# Mutating a minibinder against a Streptosporangiaceae helix-hairpin-helix protein

Target, a helix-hairpin-helix domain-containing protein (possibly one domain of it): MVAWLAIANSYEHPVPGVPAAIMVVGLFGSWIGGTIHSLLIRATVFEARVVEQTPNEQALERARYRRQLRKEARELVIRDPALAKELRVGRPDLPRQYDDGGLIDFNHAPARVIGTVPGMTPDLVDRVLSARRESGLFTSAEELSITLDLPVDLNDELGEYSVYLP

Starting minibinder, 89 residues: NSPEENARLQKELDALVKENTAMMRDILQRAQAAGTPIGNAIIQSLPAIYATMAKIYKADIPLETKIYLVEQLEKILKELDKILKAHEN

In silico complex, binder last:
Amino acid sequence: MVAWLAIANSYEHPVPGVPAAIMVVGLFGSWIGGTIHSLLIRATVFEARVVEQTPNEQALERARYRRQLRKEARELVIRDPALAKELRVGRPDLPRQYDDGGLIDFNHAPARVIGTVPGMTPDLVDRVLSARRESGLFTSAEELSITLDLPVDLNDELGEYSVYLP
Amino acid sequence: NSPEENARLQKELDALVKENTAMMRDILQRAQAAGTPIGNAIIQSLPAIYATMAKIYKADIPLETKIYLVEQLEKILKELDKILKAHEN
């Protein structure tokens, strides 16, 4: 009992020189047990949640999922912009299989797509398109906003939904 | 504060935000044209300054506090302008 608790405490910190066989057995035992228990809890919670969810709870769950997709797509744009462009991130107007959670590429998307962002009036859309022709591509929502003198309260919507592929 | 005072303060805040945005645009255009290492460093700082101003604008804090904080951002922008001017000639 006491020796087992001491080995378990050592597991939480790298400890050179601990006998490998004891450490390996303890790591597998606790890791496998914890993983199986977590999977069983998640399966039970997920099943009950699906059966008992209201329409509003389902809508909230979908909104959180879509936000996660946007986060993942933004990370892809940073890490591999060429792949993001090949997957048509920010181009809901084009055929694609990758779901980016509703991002819009302000550097390449057509006027009607940019106009779906809340607060993007036809005048503001026209300013974006004119700037793309005259000044080239943007790198961020803040650069776009500074360059075009966009309403400052639009920054949250641009931060949520805009992306800027090279 | 009275409704009239809040309306006046909101107009002042909106004017400061617009003035700071115009200053950032001017700095951005001049730094882009210069193409120097110091100009590029200034360009890279502008998005963070704008984002900070946008957060202040939206924050649930008194209008007087928003004005004060946006004025502190104006001081930073004026220092960036001085640095850029010193390296243009």
């Amino acid at each position: 009992m006491v020796a087992w608790l001491a080995i378990a405490n050592s597991y939480e910190h790298p400890v050179p020189g601990v006998p490998a066989a004891i450490m390996v057995v303890g790591l597998f035992g606790s890791w496998i047990g914890g993983t199986i228990h977590s999977l069983l809890i998640r399966a039970t919670v997920f099943e009950a949640r699906v059966v008992e969810q209201t329409p509003n709870e389902q809508a909230l769950e979908r909104a959180r999922y879509r936000r996660q997709l946007r986060k993942e797509a933004r990370e892809l744009v940073i890490r591999d912009p060429a792949l993001a462009k090949e997957l048509r991130v920010g181009r809901p107007d084009l055929p694609r299989q990758y779901d980016d959670g509703g991002l819009i590429d302000f550097n390449h998307a057509p006027a009607r797509v940019i106009g779906t962002v809340p607060g993007m009036t036809p005048d503001l859309v026209d300013r974006v398109l004119s700037a793309r022709r005259e000044s080239g591509l943007f790198t961020s929502a803040e650069e776009l906003s500074i360059t075009l003198d966009l309403p400052v309260d639009l920054n949250d919507e641009l931060g949520e939904y805009s992306v800027y592929l090279p | 504060n009275s409704p009239e005072e809040n309306a006046r303060l909101q107009k002042e805040l909106d004017a400061l935000v617009k003035e700071n945005t115009a200053m950032m645009r001017d700095i951005l255009q001049r730094a882009q044209a210069a193409g120097t290492p110091i100009g590029n460093a200034i360009i890279q700082s502008l998005p963070a300054i704008y984002a900070t101003m946008a957060k202040i604008y939206k924050a649930d804090i008194p209008l007087e506090t928003k004005i004060y904080l946006v004025e502190q951002l104006e001081k930073i922008l004026k220092e960036l302008d001085k640095i850029l001017k010193a390296h243009e000639n």

The target site combined two hydrophobic residues, Ile146 and Val152, with acidic neighbors including Glu142, Glu143, Asp149 and Asp156. The binder faced it with helices 1 and 2. All structures and binding effects described here were predicted, not measured. Each design was made from the baseline, the best sequence up to that point, and compared with it.

## Design 1: L46I+A54L

L46I+A54L, in helix 2, was strongly disfavored by the calculation. Binder Leu46 had grazed target Ile146, while Ala54 had rested against target Asn155. The mutant had no reliable placement. Leucine may have been too bulky at position 54, but neither mutation was tested alone.

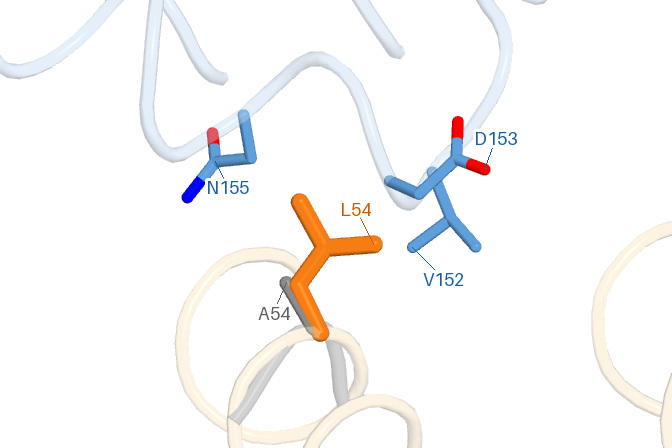
A54L overlaid on the baseline pose near target Val152, Asp153 and Asn155, with the old side chain gray, the new one orange and target residues blue. Dashes in these pictures mark polar contacts in a single prediction; the text follows the consensus of the predictions, so the two can differ.

## Design 2: M24I+Y50V

Computed binding went down sharply with M24I+Y50V. Binder Met24, in helix 1, had contacted target Ile146, and Tyr50, in helix 2, had spanned target Glu142, Ser145, Ile146, Val152 and Asn155. The mutant moved to another surface, where its Val50 met target Leu76 and its Ile24 brushed target Leu83. The shorter, branched side chains probably could not cover the original site.

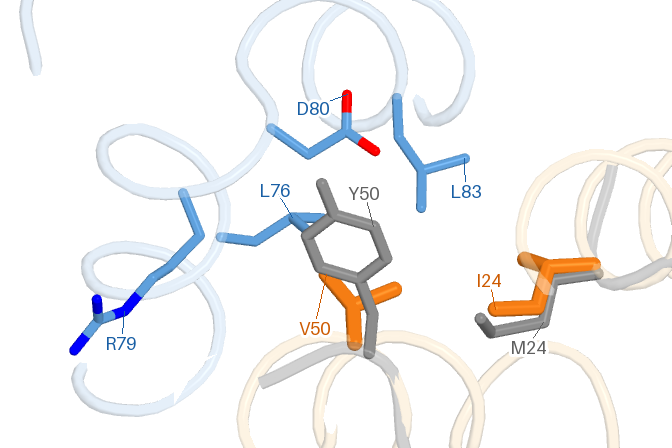
M24I+Y50V near target Leu76, Arg79, Asp80 and Leu83, with the old binder overlaid on the new pose.

## Design 3: R25L+Y50N

R25L+Y50N was predicted to bind far worse. Binder Arg25, in helix 1, had lain against target Ile146 and Thr147 and hydrogen-bonded to the latter's backbone. No dependable complex emerged. A leucine side chain cannot donate that bond, and asparagine lacks tyrosine's broad ring, so either loss may have contributed.

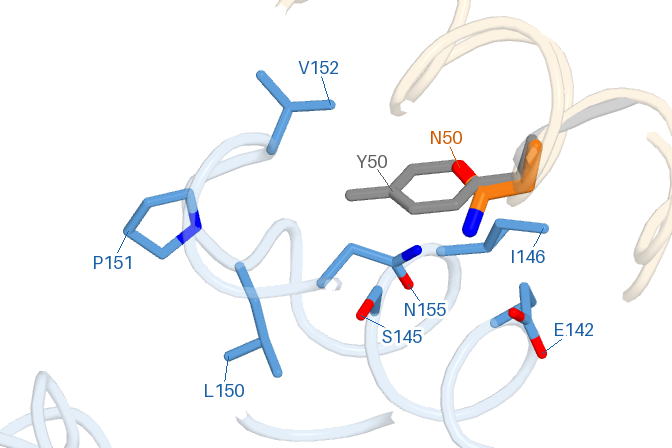
Y50N overlaid on the baseline pose near target Glu142, Ile146, Val152 and Asn155.

## Design 4: Y50N+A51R

With Y50N+A51R, the modelled interface deteriorated severely. Binder Tyr50 and Ala51 had both contacted target Glu142. Although arginine could in principle pair with that glutamate, the mutant's position was uncertain. Loss of the ring, crowding at position 51, or both were plausible causes.

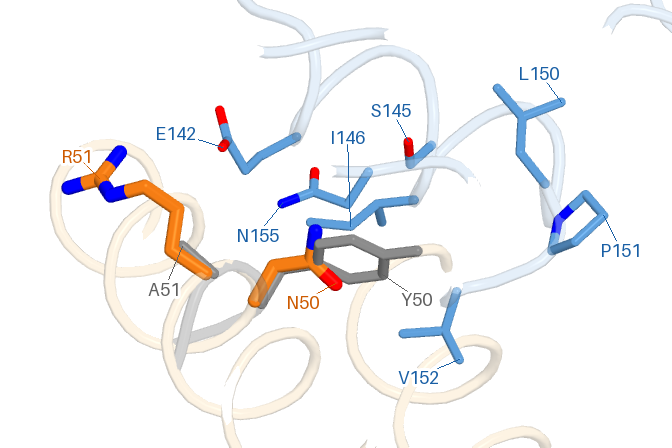
Y50N+A51R overlaid on the baseline pose near target Glu142, Ser145, Ile146 and Asn155.

## Design 5: M24I+R25L

M24I+R25L was expected to reduce affinity greatly. Both original binder residues had contacted target Ile146, and the mutant could not be placed reliably. Because binder Tyr50 was retained, the result suggested that helix 1 made an important contribution of its own.

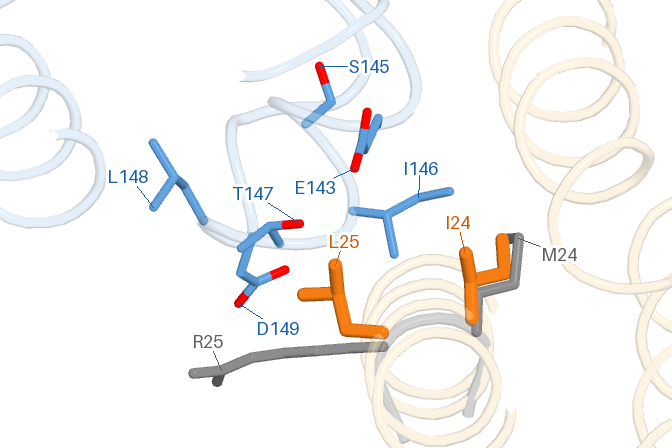
M24I+R25L overlaid on the baseline pose near target Ile146, Thr147 and Asp149.

## Design 6: V17Y+P47H

The calculation disfavored V17Y+P47H. In helix 1, binder Tyr17 kept valine's contact with target Val152. In helix 2, His47 kept proline's contact with target Glu142 and added a hydrogen bond to target Ser140.

As the pose shifted, binder Leu28 reached target Ile146, and binder Gln32 and Tyr50 hydrogen-bonded to target Glu143 and Asn155, respectively. However, binder Lys18 lost its salt bridge to target Asp149, and binder Ala51 and Ala54 lost their packing. These losses apparently outweighed the gains.

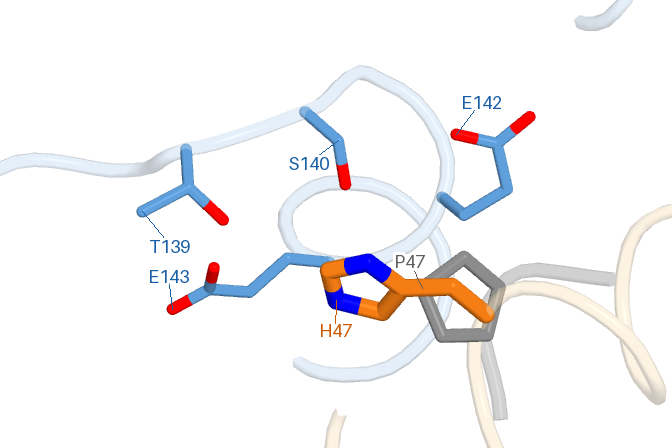
P47H beside target Thr139, Ser140, Glu142 and Glu143.

## Design 7: L28H+A54P

L28H+A54P sent computed binding down steeply. Binder Leu28 had only skimmed target Glu143, Ile146 and Thr147, while Ala54 had met target Asn155. No trustworthy pose resulted. Proline lacks the backbone hydrogen used in helical bonding and may have distorted helix 2, although the histidine could also have contributed.

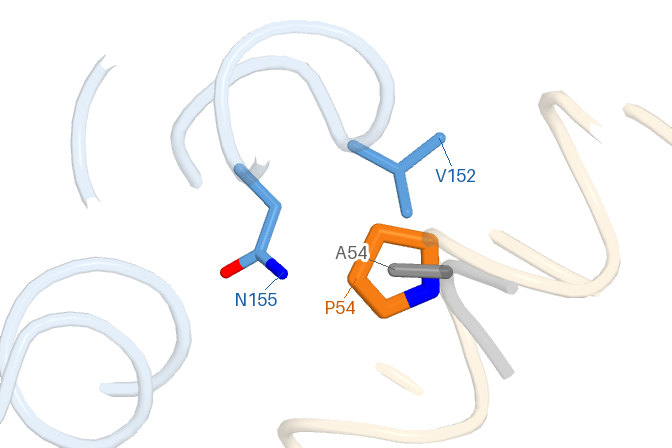
A54P overlaid on the baseline pose near target Val152 and Asn155.

## Design 8: P47F+A54V

P47F+A54V was predicted to bind better. Where binder Pro47 had contacted only target Glu142, phenylalanine also reached Glu143 and Ile146. Binder Val54 touched target Val152 as well as Asn155. In the shifted pose, binder Leu28 settled against target Ile146 and binder Gln32 hydrogen-bonded to target Glu143, while binder Val17 left target Val152.

Broader coverage of target Ile146 was a plausible explanation, though the two mutations were not separated. This design became the baseline.

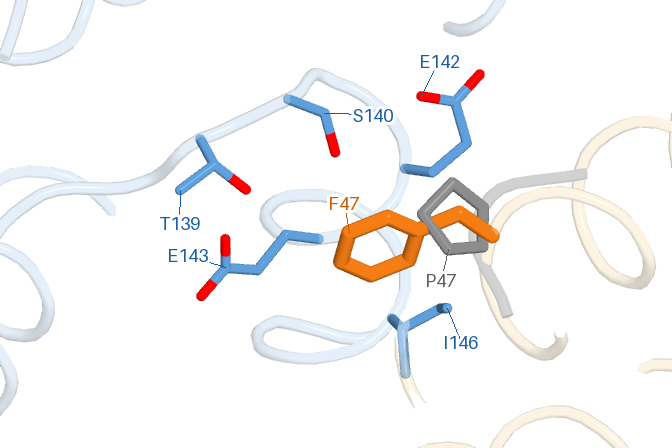
P47F beside target Ser140, Glu142, Glu143 and Ile146.

## Design 9: F47V+Y50V

The modelled interface deteriorated greatly with F47V+Y50V. Both binder rings had covered target Glu142 and Ile146. Without them the binder relocated: its Val47 contacted target Glu72, Leu76 and Tyr98, and its Val50 grazed target Leu76 and Arg79. Hydrophobicity alone seemed insufficient without the rings' size and shape.

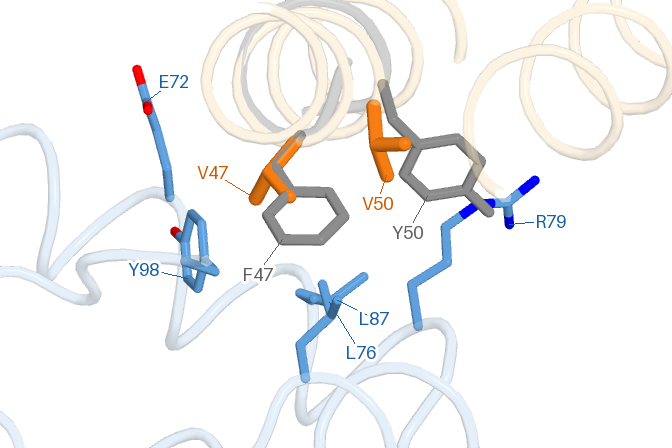
F47V+Y50V near target Glu72, Leu76, Arg79 and Tyr98, with the old binder overlaid on the new pose.

## Design 10: K18H+Y50I

K18H+Y50I was heavily disfavored by the calculation. Binder Lys18 had paired with target Asp149, and Tyr50 had covered target Glu142, Ser145 and Ile146. The mutant's placement was unresolved. Histidine, shorter and mostly neutral, probably replaced lysine poorly, as isoleucine may have done for the flat ring.

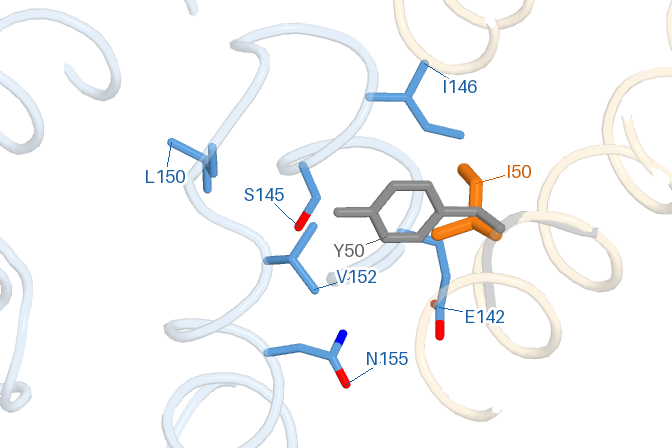
Y50I overlaid on the baseline pose near target Glu142, Ser145 and Ile146.

## Design 11: L46F+K58A

A large reduction in affinity was expected for L46F+K58A. Binder Phe46, like leucine before it, scarcely reached target Ile146. Binder Lys58, in helix 2, had packed against target Asp156 and formed a salt bridge with it, whereas alanine made no persistent contact. The pose shifted. The mutations appeared to sacrifice a charge pair without adding useful packing.

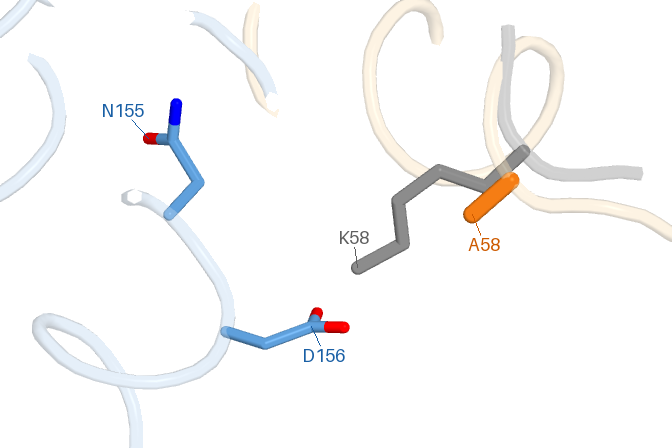
K58A beside target Asn155 and Asp156.

## Design 12: M24R+Y57E

M24R+Y57E was predicted to bind much worse. Binder Met24 had covered target Ile146, and Tyr57, in helix 2, had covered target Val152. No credible pose was found. Charged groups probably suited these hydrophobic partners poorly, and target Asp153 may also have repelled the glutamate.

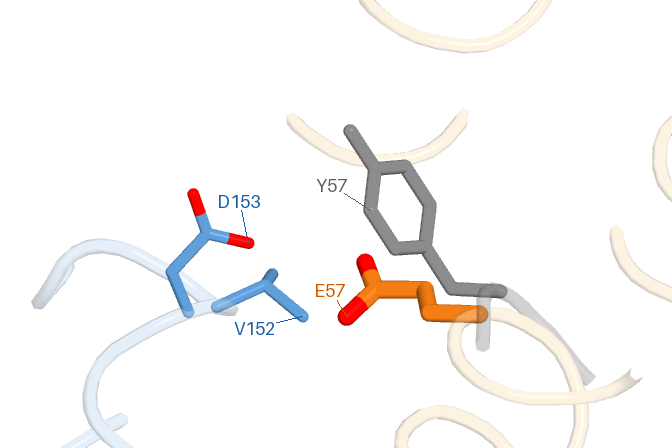
Y57E overlaid on the baseline pose near target Val152 and Asp153.

## Design 13: Q32K+V54A

Computed binding went up with Q32K+V54A. In helix 1, binder Lys32 replaced glutamine's hydrogen bond to target Glu143 with a salt bridge. The restored Ala54 touched target Asn155 but no longer Val152. With a shift in pose, binder Val17 regained target Val152 and binder Tyr57 reached target Asp153.

Charge pairing, a better fit around alanine, or both could have helped. This design became the baseline, carrying P47F and Q32K forward.

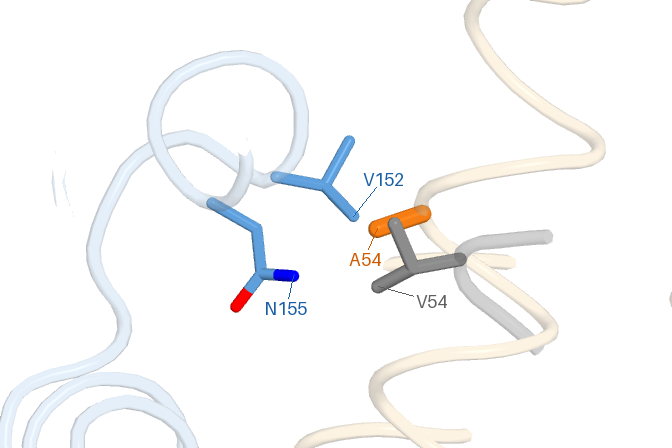
V54A beside target Val152 and Asn155.

## Design 14: M24V+Y50L

The calculation strongly disfavored M24V+Y50L. Binder Met24 and Tyr50 had converged on target Ile146, with the tyrosine stretching from target Glu142 to Asn155. The mutant lacked a well-defined pose, again suggesting that smaller aliphatic residues could not replace this pair.

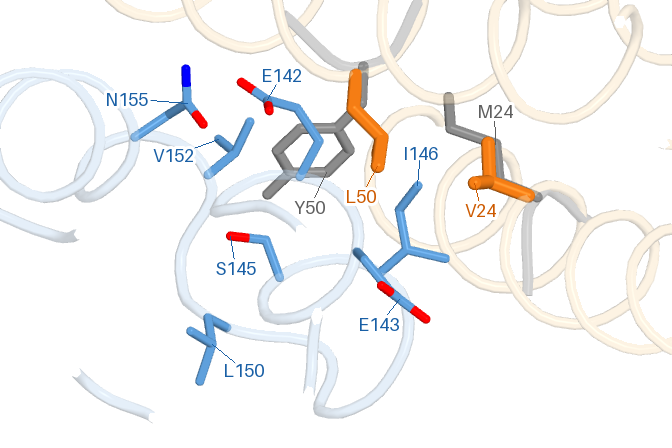
M24V+Y50L overlaid on the baseline pose near target Glu142, Ile146, Val152 and Asn155.

## Design 15: A51L+M53K

A51L+M53K, in helix 2, was expected to reduce affinity sharply. Binder Leu51 kept alanine's contact with target Glu142, and Lys53, like methionine, only brushed target Val152. Elsewhere, binder Arg25 lost its backbone hydrogen bond, made in this baseline to target Ile146, and binder Tyr57 lost target Asp153. The contacts at the mutated positions did not explain so large an effect.

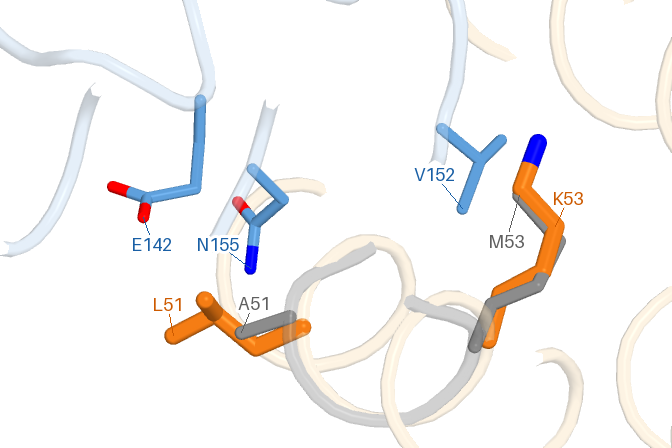
A51L+M53K beside target Glu142, Val152 and Asn155.

## What the predictions favored

Design 13 was best overall. It differed from the starting minibinder by Q32K+P47F and was predicted to bind far better, with a confidently modelled interface.

Its sequence: NSPEENARLQKELDALVKENTAMMRDILQRAKAAGTPIGNAIIQSLFAIYATMAKIYKADIPLETKIYLVEQLEKILKELDKILKAHEN

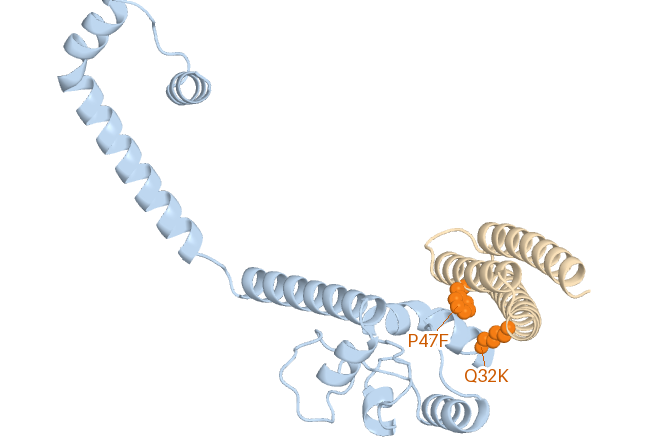
The whole final complex, with the target pale blue, the binder pale orange and the Q32K and P47F side chains as orange spheres.

The predictions favored broad packing over the target's hydrophobic residues. Binder Met24 and Leu28 covered target Ile146, binder Val17 and Tyr57 covered target Val152, and the Tyr50 ring bridged both. A second ring, binder Phe47, lay against target Ser140, Glu142 and Glu143. Small side chains suited binder positions 51 and 54, with valine also tolerated at 54.

Around this center, the calculation favored long, positive side chains. Binder Lys18, Lys32 and Lys58 paired with target Asp149, Glu143 and Asp156, respectively, while binder Arg25 hydrogen-bonded to the target backbone.

Because mutations came in pairs, each positional preference remained an inference. On that basis, the predictions argued against shrinking binder Tyr50, replacing Met24, removing the positive side chains, making position 57 acidic, placing bulky residues at 51 or 54, or introducing proline at 54.